# Designing a minibinder for a Nitrospira multidrug transporter

The target is a multidrug transporter from Nitrospira sp., possibly just one domain of it.

Target sequence: MPKNIVVLIREDPQKSHRASEAIRIALGLSTGPNPLKIILIGHAKYLVTEEAYDLPDGEMLEKYLPVIQNLNIPVLLDREFQEKMSYDSEFSLQKLSNVEMAGIVADADRVLVF

Starting binder sequence: GRYLLVMSIVDKETGAIVYVPKNIKIIELAEDDNRVRVTQDLINLVTGETVTVRAEVEVNADDNSADVLELEFEDGDADGYTADAVVFPLPPAN

Co-folded model of the target and the binder:
């Protein structure tokens, strides 16, 4: 029976390699039978901006982010962390409130926090 | 207030997530409190084995952050592991 998996990224990719590692792990999980969603909290949202490839891990991200886009992996953004960003429209993006986010997380069978 | 707490347990040396929550954890904090002690059942991602941890968690509701201040496995120490955690505010109970 397939399990709903959430990869939740809260680390700032300007300051930590863990955000890029989370993307790599998410891609690995996407090759299996389980539905996958990615949640980006706060500054993790830099991963899906037009300037994502200028991040410290930009070279690695150039390998992985286009695959996230091409597979239409849902990327859920927190609406209530209010920083203006220029999002890359090639991602399947959805903005959610904290309550909506909590519902997605509570319904998931597995949640990985980065 | 009420919060959904989510944590992952990480191997300090490799950075790999080893344990994830087995079930939903909802915590309640008094209006002036930002710390709570919790017990959480977790699943080992490699073995599928269930373990239980006790943790002291400090919540920062302003940015959905939580710090795991203390971590202890029910049947052993937590040396070599850290925790990453996040919280989501929930509506009041009925």
């Amino acid at each position: 029976m397939p399990k709903n998996i959430v990869v939740l990224i809260r680390e700032d990719p300007q300051k930590s390699h863990r955000a890029s590692e989370a993307i790599r792990i998410a891609l690995g999980l996407s090759t299996g039978p389980n539905p996958l969603k990615i949640i980006l909290i706060g500054h993790a949202k830099y991963l899906v901006t037009e300037e994502a490839y200028d991040l410290p891990d930009g070279e690695m991200l150039e390998k992985y982010l286009p695959v996230i886009q091409n597979l239409n992996i849902p990327v859920l953004l927190d609406r209530e962390f209010q920083e203006k960003m220029s999002y890359d429209s090639e991602f399947s993006l959805q903005k959610l409130s904290n309550v909506e986010m909590a519902g997605i997380v509570a319904d998931a069978d597995r949640v990985l926090v980065f | 207030g009420r919060y959904l707490l989510v944590m992952s347990i990480v191997d300090k040396e490799t950075g790999a997530i080893v344990y994830v929550p087995k079930n939903i954890k909802i915590i309640e904090l008094a209006e002036d409190d930002n710390r709570v002690r919790v017990t959480q059942d977790l699943i080992n991602l490699v073995t599928g084995e269930t373990v239980t941890v006790r943790a002291e968690v400090e919540v920062n509701a302003d940015d959905n952050s939580a710090d795991v201040l203390e971590l202890e496995f029910e049947d052993g120490d937590a040396d070599g592991y850290t925790a990453d955690a996040v919280v989501f505010p929930l509506p009041p109970a009925n």

Every complex described here is a computer model, and every binding outcome is a prediction drawn from those models, not a measurement.

## Trial 1: S8->M and F88->Y

The starting design is the first incumbent. What happens when two of its strand residues grow, through S8->M and F88->Y?

Result: The variant is predicted to bind far worse, and the model cannot place it reliably. In the incumbent, binder S8 hydrogen-bonds to the backbone of target V113, while binder F88 rests against target L8, M101, A102 and V105. Methionine lacks serine's hydroxyl, and tyrosine brings one into a greasy patch. Either could be costly.

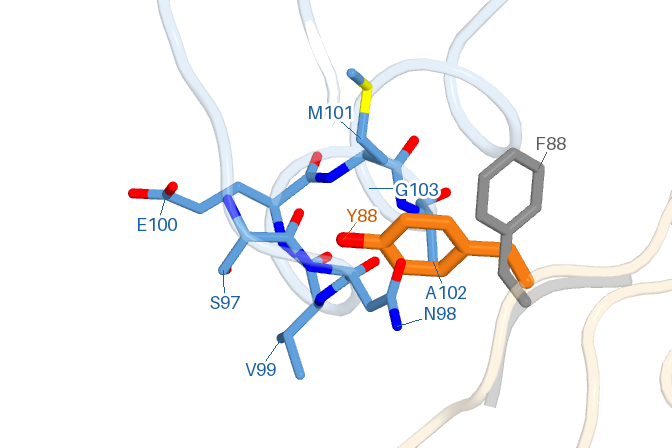
F88->Y near target N98, M101 and A102, with the variant laid onto the earlier pose, the old side chain gray, the new one orange and target residues blue. Dashes in these pictures mark polar contacts in a single prediction; some don't hold up in repeat predictions, and the text doesn't count them.

## Trial 2: V20->T and F88->P

How does the binder fare with V20->T in strand 2 and F88->P in strand 7?

Result: By the model it is much less likely to bind, and no dependable pose emerges. Threonine puts a polar group where binder V20 meets target L112. Proline removes the aromatic ring at binder position 88, along with a backbone NH that strands commonly use for pairing. Both edits plausibly weaken hydrophobic contacts.

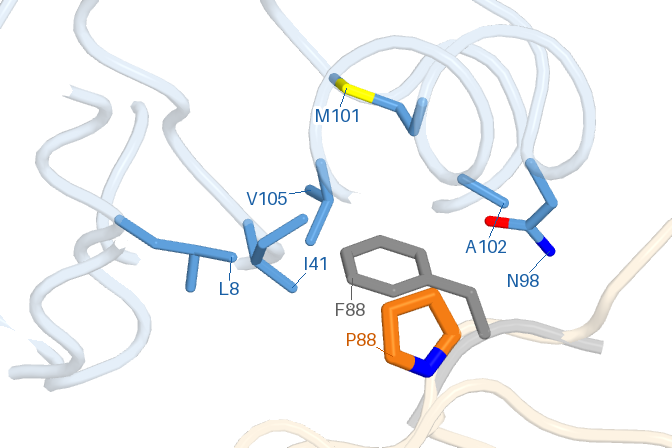
F88->P, with the variant laid onto the earlier pose, near target L8, I41, M101, A102 and V105.

## Trial 3: V10->E and A85->L

Does the binder benefit from a charge in strand 1, V10->E, and a larger side chain in strand 7, A85->L?

Result: This is a large predicted loss. Binder E10 forms a salt bridge with target R18, which valine only grazed, and binder P91 gains contact with target V99. However, binder L85 merely brushes target R10, and binder D84 stops packing against that arginine. A new salt bridge does not guarantee a better design, perhaps because exposed charges already interact well with water.

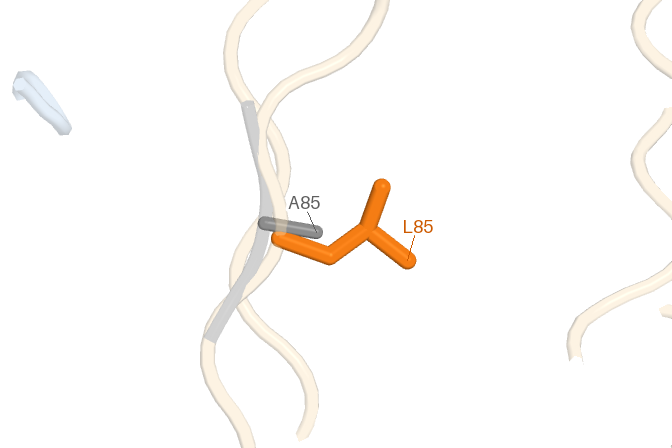
A85->L, with no target residue close enough to be drawn.

## Trial 4: L45->A and V86->F

What if a binder loop residue shrinks, L45->A, while a strand residue grows, V86->F?

Result: A far weaker binder is expected, with no trustworthy placement on the target. Binder L45 has no consistent target contact in the incumbent, whereas binder V86 sits against target L8. Phenylalanine may crowd that spot, although losing the leucine could also disturb the binder's own structure.

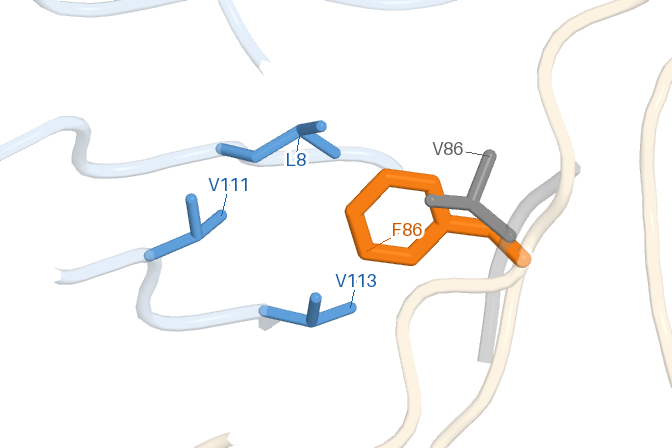
V86->F, with the variant laid onto the earlier pose, near target L8, V111 and V113.

## Trial 5: I17->M and D84->W

Can the binder accommodate I17->M in a loop and D84->W in strand 7?

Result: The model finds binding much less likely and settles on no convincing complex. In the incumbent, binder I17 lies against target L112 and F114, and binder D84 forms salt bridges with target R10 and R18. Methionine is more flexible than isoleucine, while tryptophan replaces a charge with considerable bulk. The paired edits leave the cause unresolved.

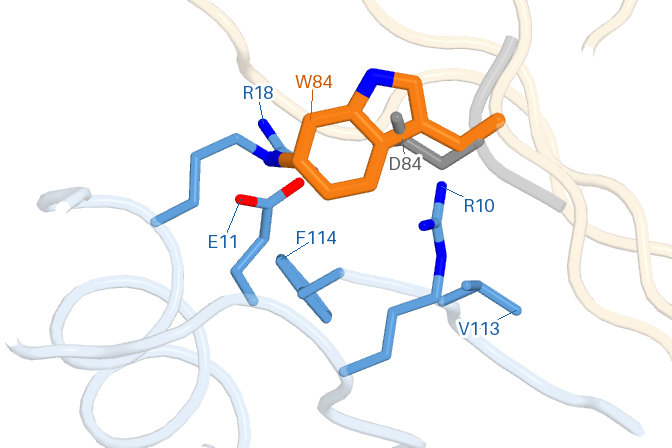
D84->W near target R10, E11, R18, V113 and F114.

## Trial 6: I17->L and N64->I

What follows from the conservative binder edit I17->L together with N64->I in strand 6?

Result: Predicted binding is far worse, and the pose is uncertain. Leucine keeps isoleucine's hydrophobicity but branches differently, which could alter the fit against target L112 and F114. Isoleucine at binder position 64 cannot make the hydrogen bond that asparagine makes to target N98. Neither edit can be blamed alone.

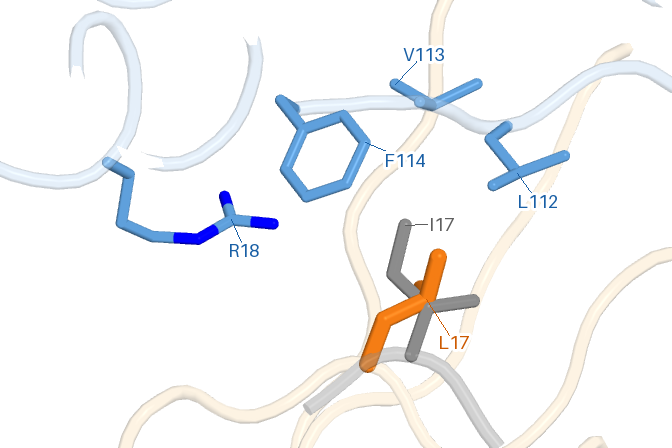
I17->L near target R18, L112, V113 and F114.

## Trial 7: I24->H and N64->D

How do the binder's loop edit I24->H and strand edit N64->D compare with the incumbent?

Result: Predicted binding is about the same, so the incumbent stays. Binder H24 touches target A106 as isoleucine does, while binder D64 trades the hydrogen bond to target N98 for a faint contact. This suggests that position 24 tolerates polarity and that the hydrogen bond is dispensable.

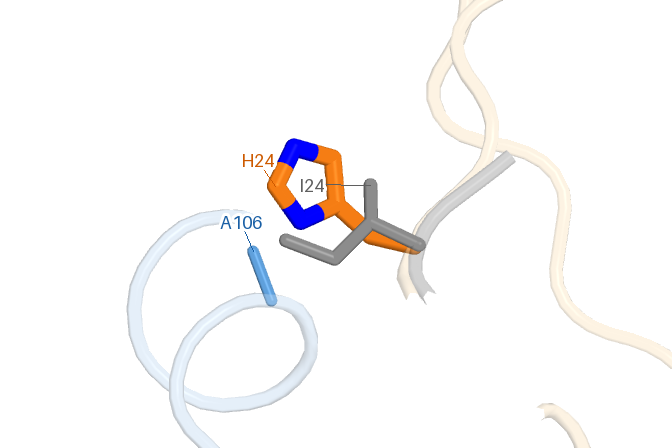
I24->H beside target A106.

## Trial 8: I17->P and I24->D

What do the binder loop edits I17->P and I24->D do together?

Result: The variant is predicted to bind worse. Binder P17 still meets target L112 and F114, and binder D24 still meets target A106. Binder L45 even gains contact with target L112, and binder A85 gains a backbone hydrogen bond to target R10. These contacts do not explain the decline; proline's rigidity or a charge beside a nonpolar residue might contribute.

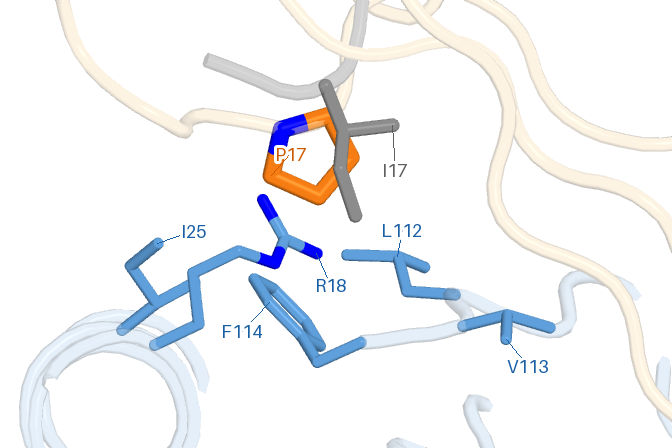
I17->P near target R18, I25, L112, V113 and F114.

## Trial 9: I24->L and L42->F

Do the hydrophobic binder edits I24->L, in a loop, and L42->F, in strand 4, make a difference?

Result: The model sees little change in binding, and neither edit is kept. Binder L24 only skims target V105 and A106, and binder position 42 has no lasting target contact with either side chain. Close packing at position 24 appears to matter little.

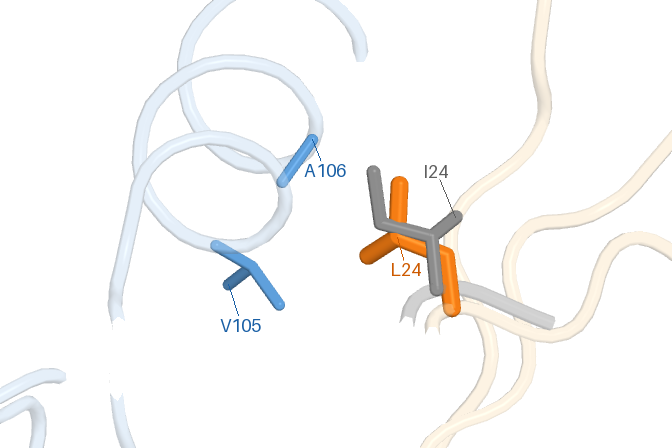
I24->L beside target V105 and A106.

## Trial 10: F88->E and L90->M

How does the binder respond to F88->E in strand 7 and L90->M in the following loop?

Result: A large predicted loss follows, without a credible pose. Binder L90 has only a glancing contact with target A102, so suspicion falls on placing glutamate in the hydrophobic patch that F88 covers. Tyrosine, proline and glutamate at position 88 all accompany large losses, suggesting a preference for a nonpolar ring, though each comes with another edit.

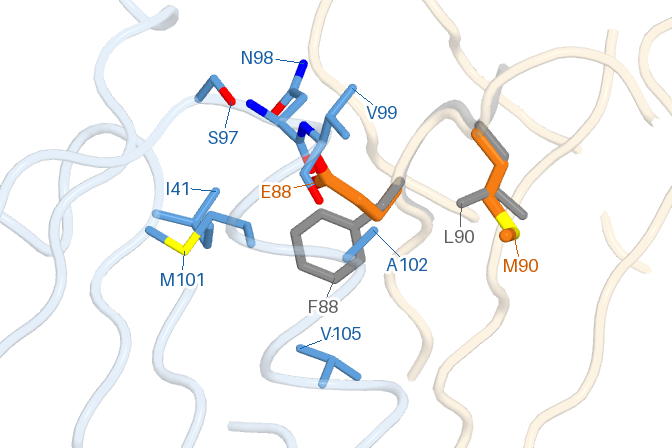
F88->E and L90->M, with the variant laid onto the earlier pose, near target I41, N98, M101, A102 and V105.

## Trial 11: I24->Q and D84->A

What comes of making the binder's loop more polar with I24->Q and shortening a strand residue with D84->A?

Result: The variant is predicted to bind better and becomes the incumbent. Binder Q24 keeps the contact with target A106. Binder A84 still touches target V113, giving up the salt bridges to target R10 and R18 but also removing a negative charge near target E11. Relief from that repulsion, or from the cost of stripping water off aspartate, may outweigh the lost bridges. Glutamine could also contribute.

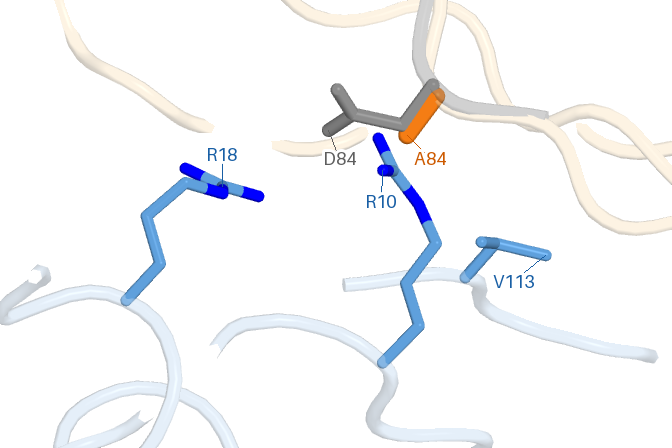
D84->A near target R10, R18 and V113.

## Trial 12: V10->A and A85->Q

With Q24 and A84 in place, how does the binder fare with V10->A and A85->Q?

Result: A stronger binder is expected, and both edits join the incumbent. Binder A10 loses valine's slight contact with target R18, while binder Q85 hydrogen-bonds through its backbone to target R10. Elsewhere, binder N64 loses its hydrogen bond to target N98, and binder V86 loses contact with target R10. Because the new bond uses the backbone, any help from glutamine may come through positioning the strand.

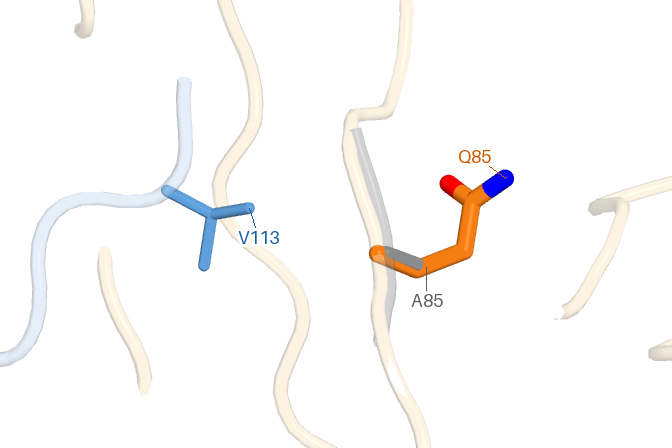
A85->Q near target V113.

## Trial 13: M7->I and A10->V

What happens in the binder's first strand when M7->I accompanies the reversal A10->V?

Result: By the model, this variant is less likely to bind. Binder position 7 stays out of steady contact, V10 presses against target R18, and binder Q24 gains hydrogen bonds to the backbone of target V105, A106 and A108. Yet binder S8 loses its hydrogen bond to the backbone of target V111, and binder V6 loses contact with target V105. The edits may shift strand 1 unfavorably.

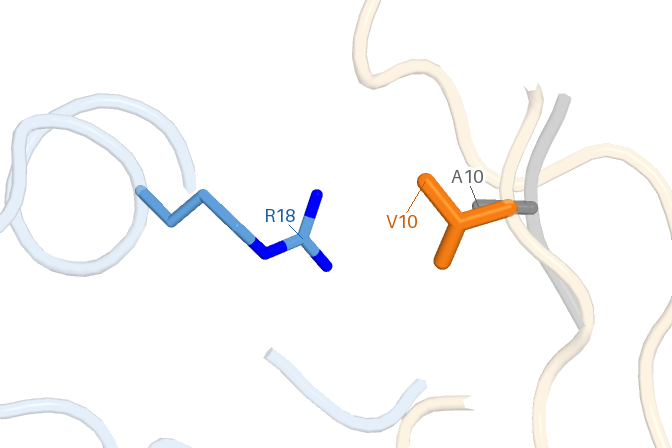
A10->V beside target R18.

## Trial 14: L45->Y and L90->I

Is anything gained from the binder loop edits L45->Y and L90->I?

Result: The design is predicted to bind far worse. Binder Y45 reaches target L112, whereas leucine lightly touches target R110. Binder I90, like the leucine it replaces, just brushes target A102. Meanwhile, binder F88 loses contact with target I41. That may signal poorer seating of the ring, but these small changes do not clearly account for so large a drop.

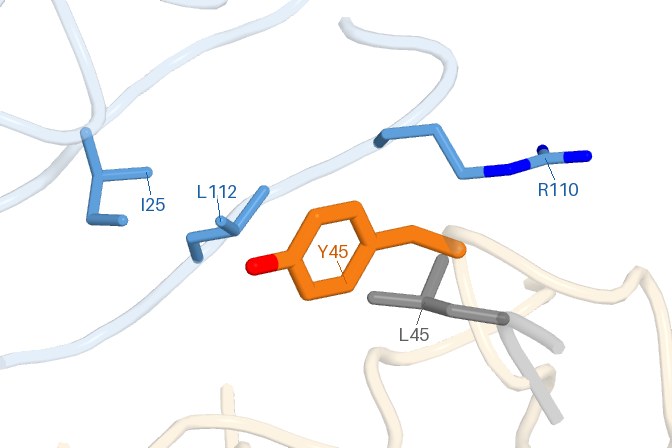
L45->Y near target I25, R110 and L112.

## Trial 15: M7->I and L42->F

Each has appeared with another partner, so what do the binder strand edits M7->I and L42->F do together?

Result: The pair gives a predicted gain and is carried into the incumbent. Neither position contacts the target consistently, before or after. Binder Q24 firms up its contact with target A106, while binder V6 loses contact with target V105. The benefit may be indirect, through the binder's own packing. Since I7 is acceptable here, V10 looks the likelier liability in trial 13.

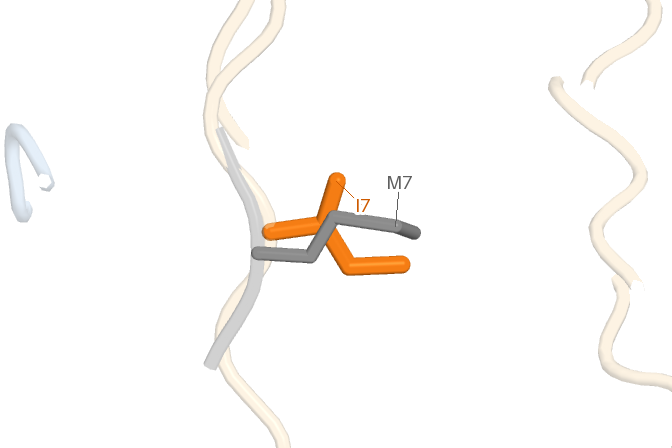
M7->I, with no target residue close enough to be drawn.

## Trial 16: L4->F and I43->D

How does the binder handle a ring in strand 1, L4->F, and a charge in strand 4, I43->D?

Result: It is expected to be a much weaker binder. Binder F4 meets target A102, V105 and A106 just as leucine does, and binder D43 replaces isoleucine's packing against target R110 with a salt bridge. However, binder V20 loses contact with target L112, and binder Q24 with target A106. The larger ring or the new charge may nudge the surfaces apart.

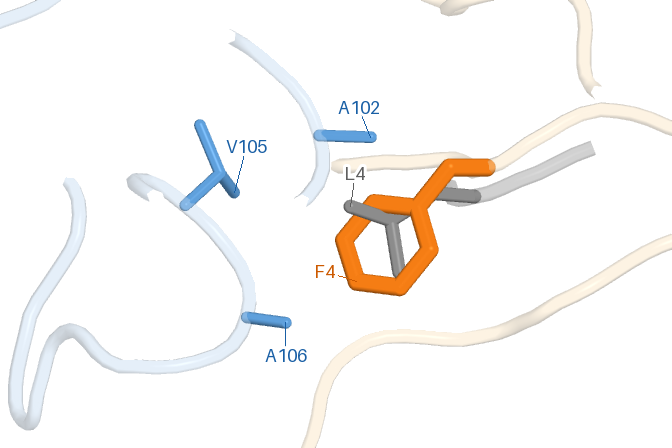
L4->F beside target A102, V105 and A106.

## Trial 17: I43->L and A84->L

What is the effect of leucine at two binder strand positions, I43->L and A84->L?

Result: This is a predicted loss, and the incumbent stands. Binder L43 preserves the contact with target R110, and binder L84 reaches target R18 as well as V113, so lost contacts are not an evident cause. Alongside the aspartate and tryptophan variants, this hints that position 84 suits a small side chain, although the edit at position 43 may also matter.

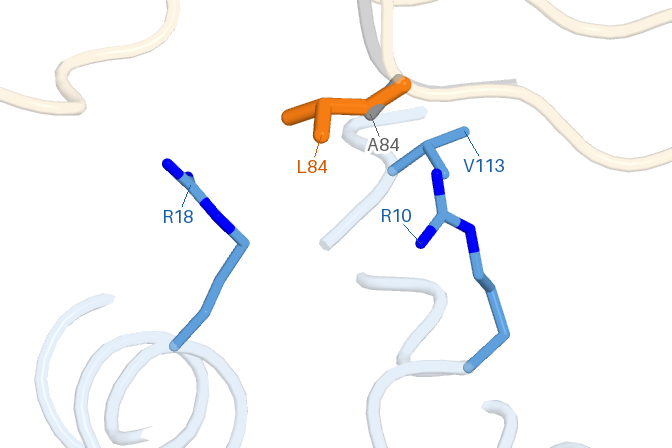
A84->L near target R10, R18 and V113.

## Trial 18: S8->I and V20->L

What happens when the binder's first two strands take the edits S8->I and V20->L?

Result: The model makes binding far less likely and puts the binder in a different pose. Binder S8 hydrogen-bonds to the backbone of target V111 and V113, whereas I8 lies against target M101 and A102. Binder position 20 moves from target L112 to target L8. As with methionine in trial 1, replacing serine may remove an anchor that aligns the binder, though the larger L20 could contribute.

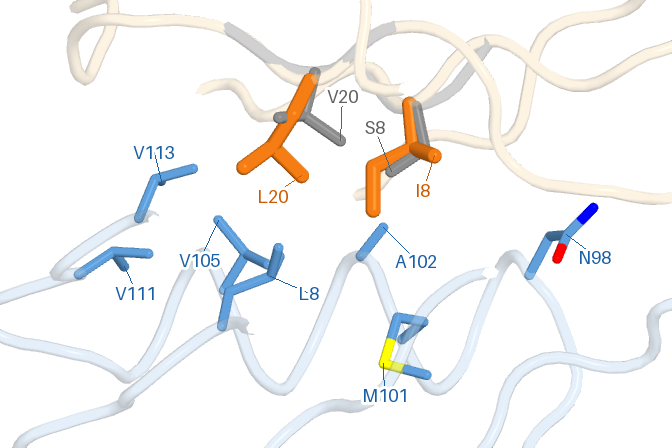
S8->I and V20->L, with the old binder laid onto the new pose, near target L8, M101, A102, V111 and V113.

## The final design

The best design comes from trial 15 and carries M7->I, V10->A, I24->Q, L42->F, D84->A and A85->Q. It is predicted to bind far better than the starting design, with a confidently modeled interface.

Final binder sequence: GRYLLVISIADKETGAIVYVPKNQKIIELAEDDNRVRVTQDFINLVTGETVTVRAEVEVNADDNSADVLELEFEDGDADGYTAAQVVFPLPPAN

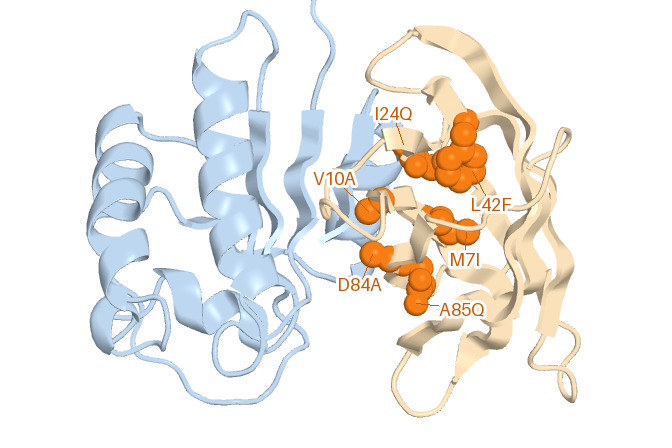
The whole final complex, with the target pale blue, the binder pale orange and side chains that differ from the start shown as orange spheres.

## What this target wants from a binder

The predictions favor hydrophobic packing around a small polar anchor, though paired edits make each position's preference an inference. Along the target strand from R110 to F114, binder S8 supplies a hydroxyl for hydrogen bonds to the backbone. Aliphatic binder residues cover the target's side chains: V6 against V111 and V113, I17 against L112 and F114, V20 against L112, and I43 against R110.

On the neighboring patch, the models favor a nonpolar ring at binder position 88, against target L8, I41, M101, A102 and V105. Binder L4 covers target A102, V105 and A106, binder V86 meets target L8, and binder P89 meets target N98.

Near target R10 and R18, the predictions favor alanine at binder positions 10 and 84, with glutamine at 85. Binder G15 and Q85 hydrogen-bond through their backbones to target R18 and R10, respectively. Binder position 24 accepts several uncharged side chains, and I7 with F42 appears to help indirectly.

The predictions argue against replacing binder S8 or F88, enlarging the aliphatic residues at the interface, or adding acids simply to pair with the target's arginines.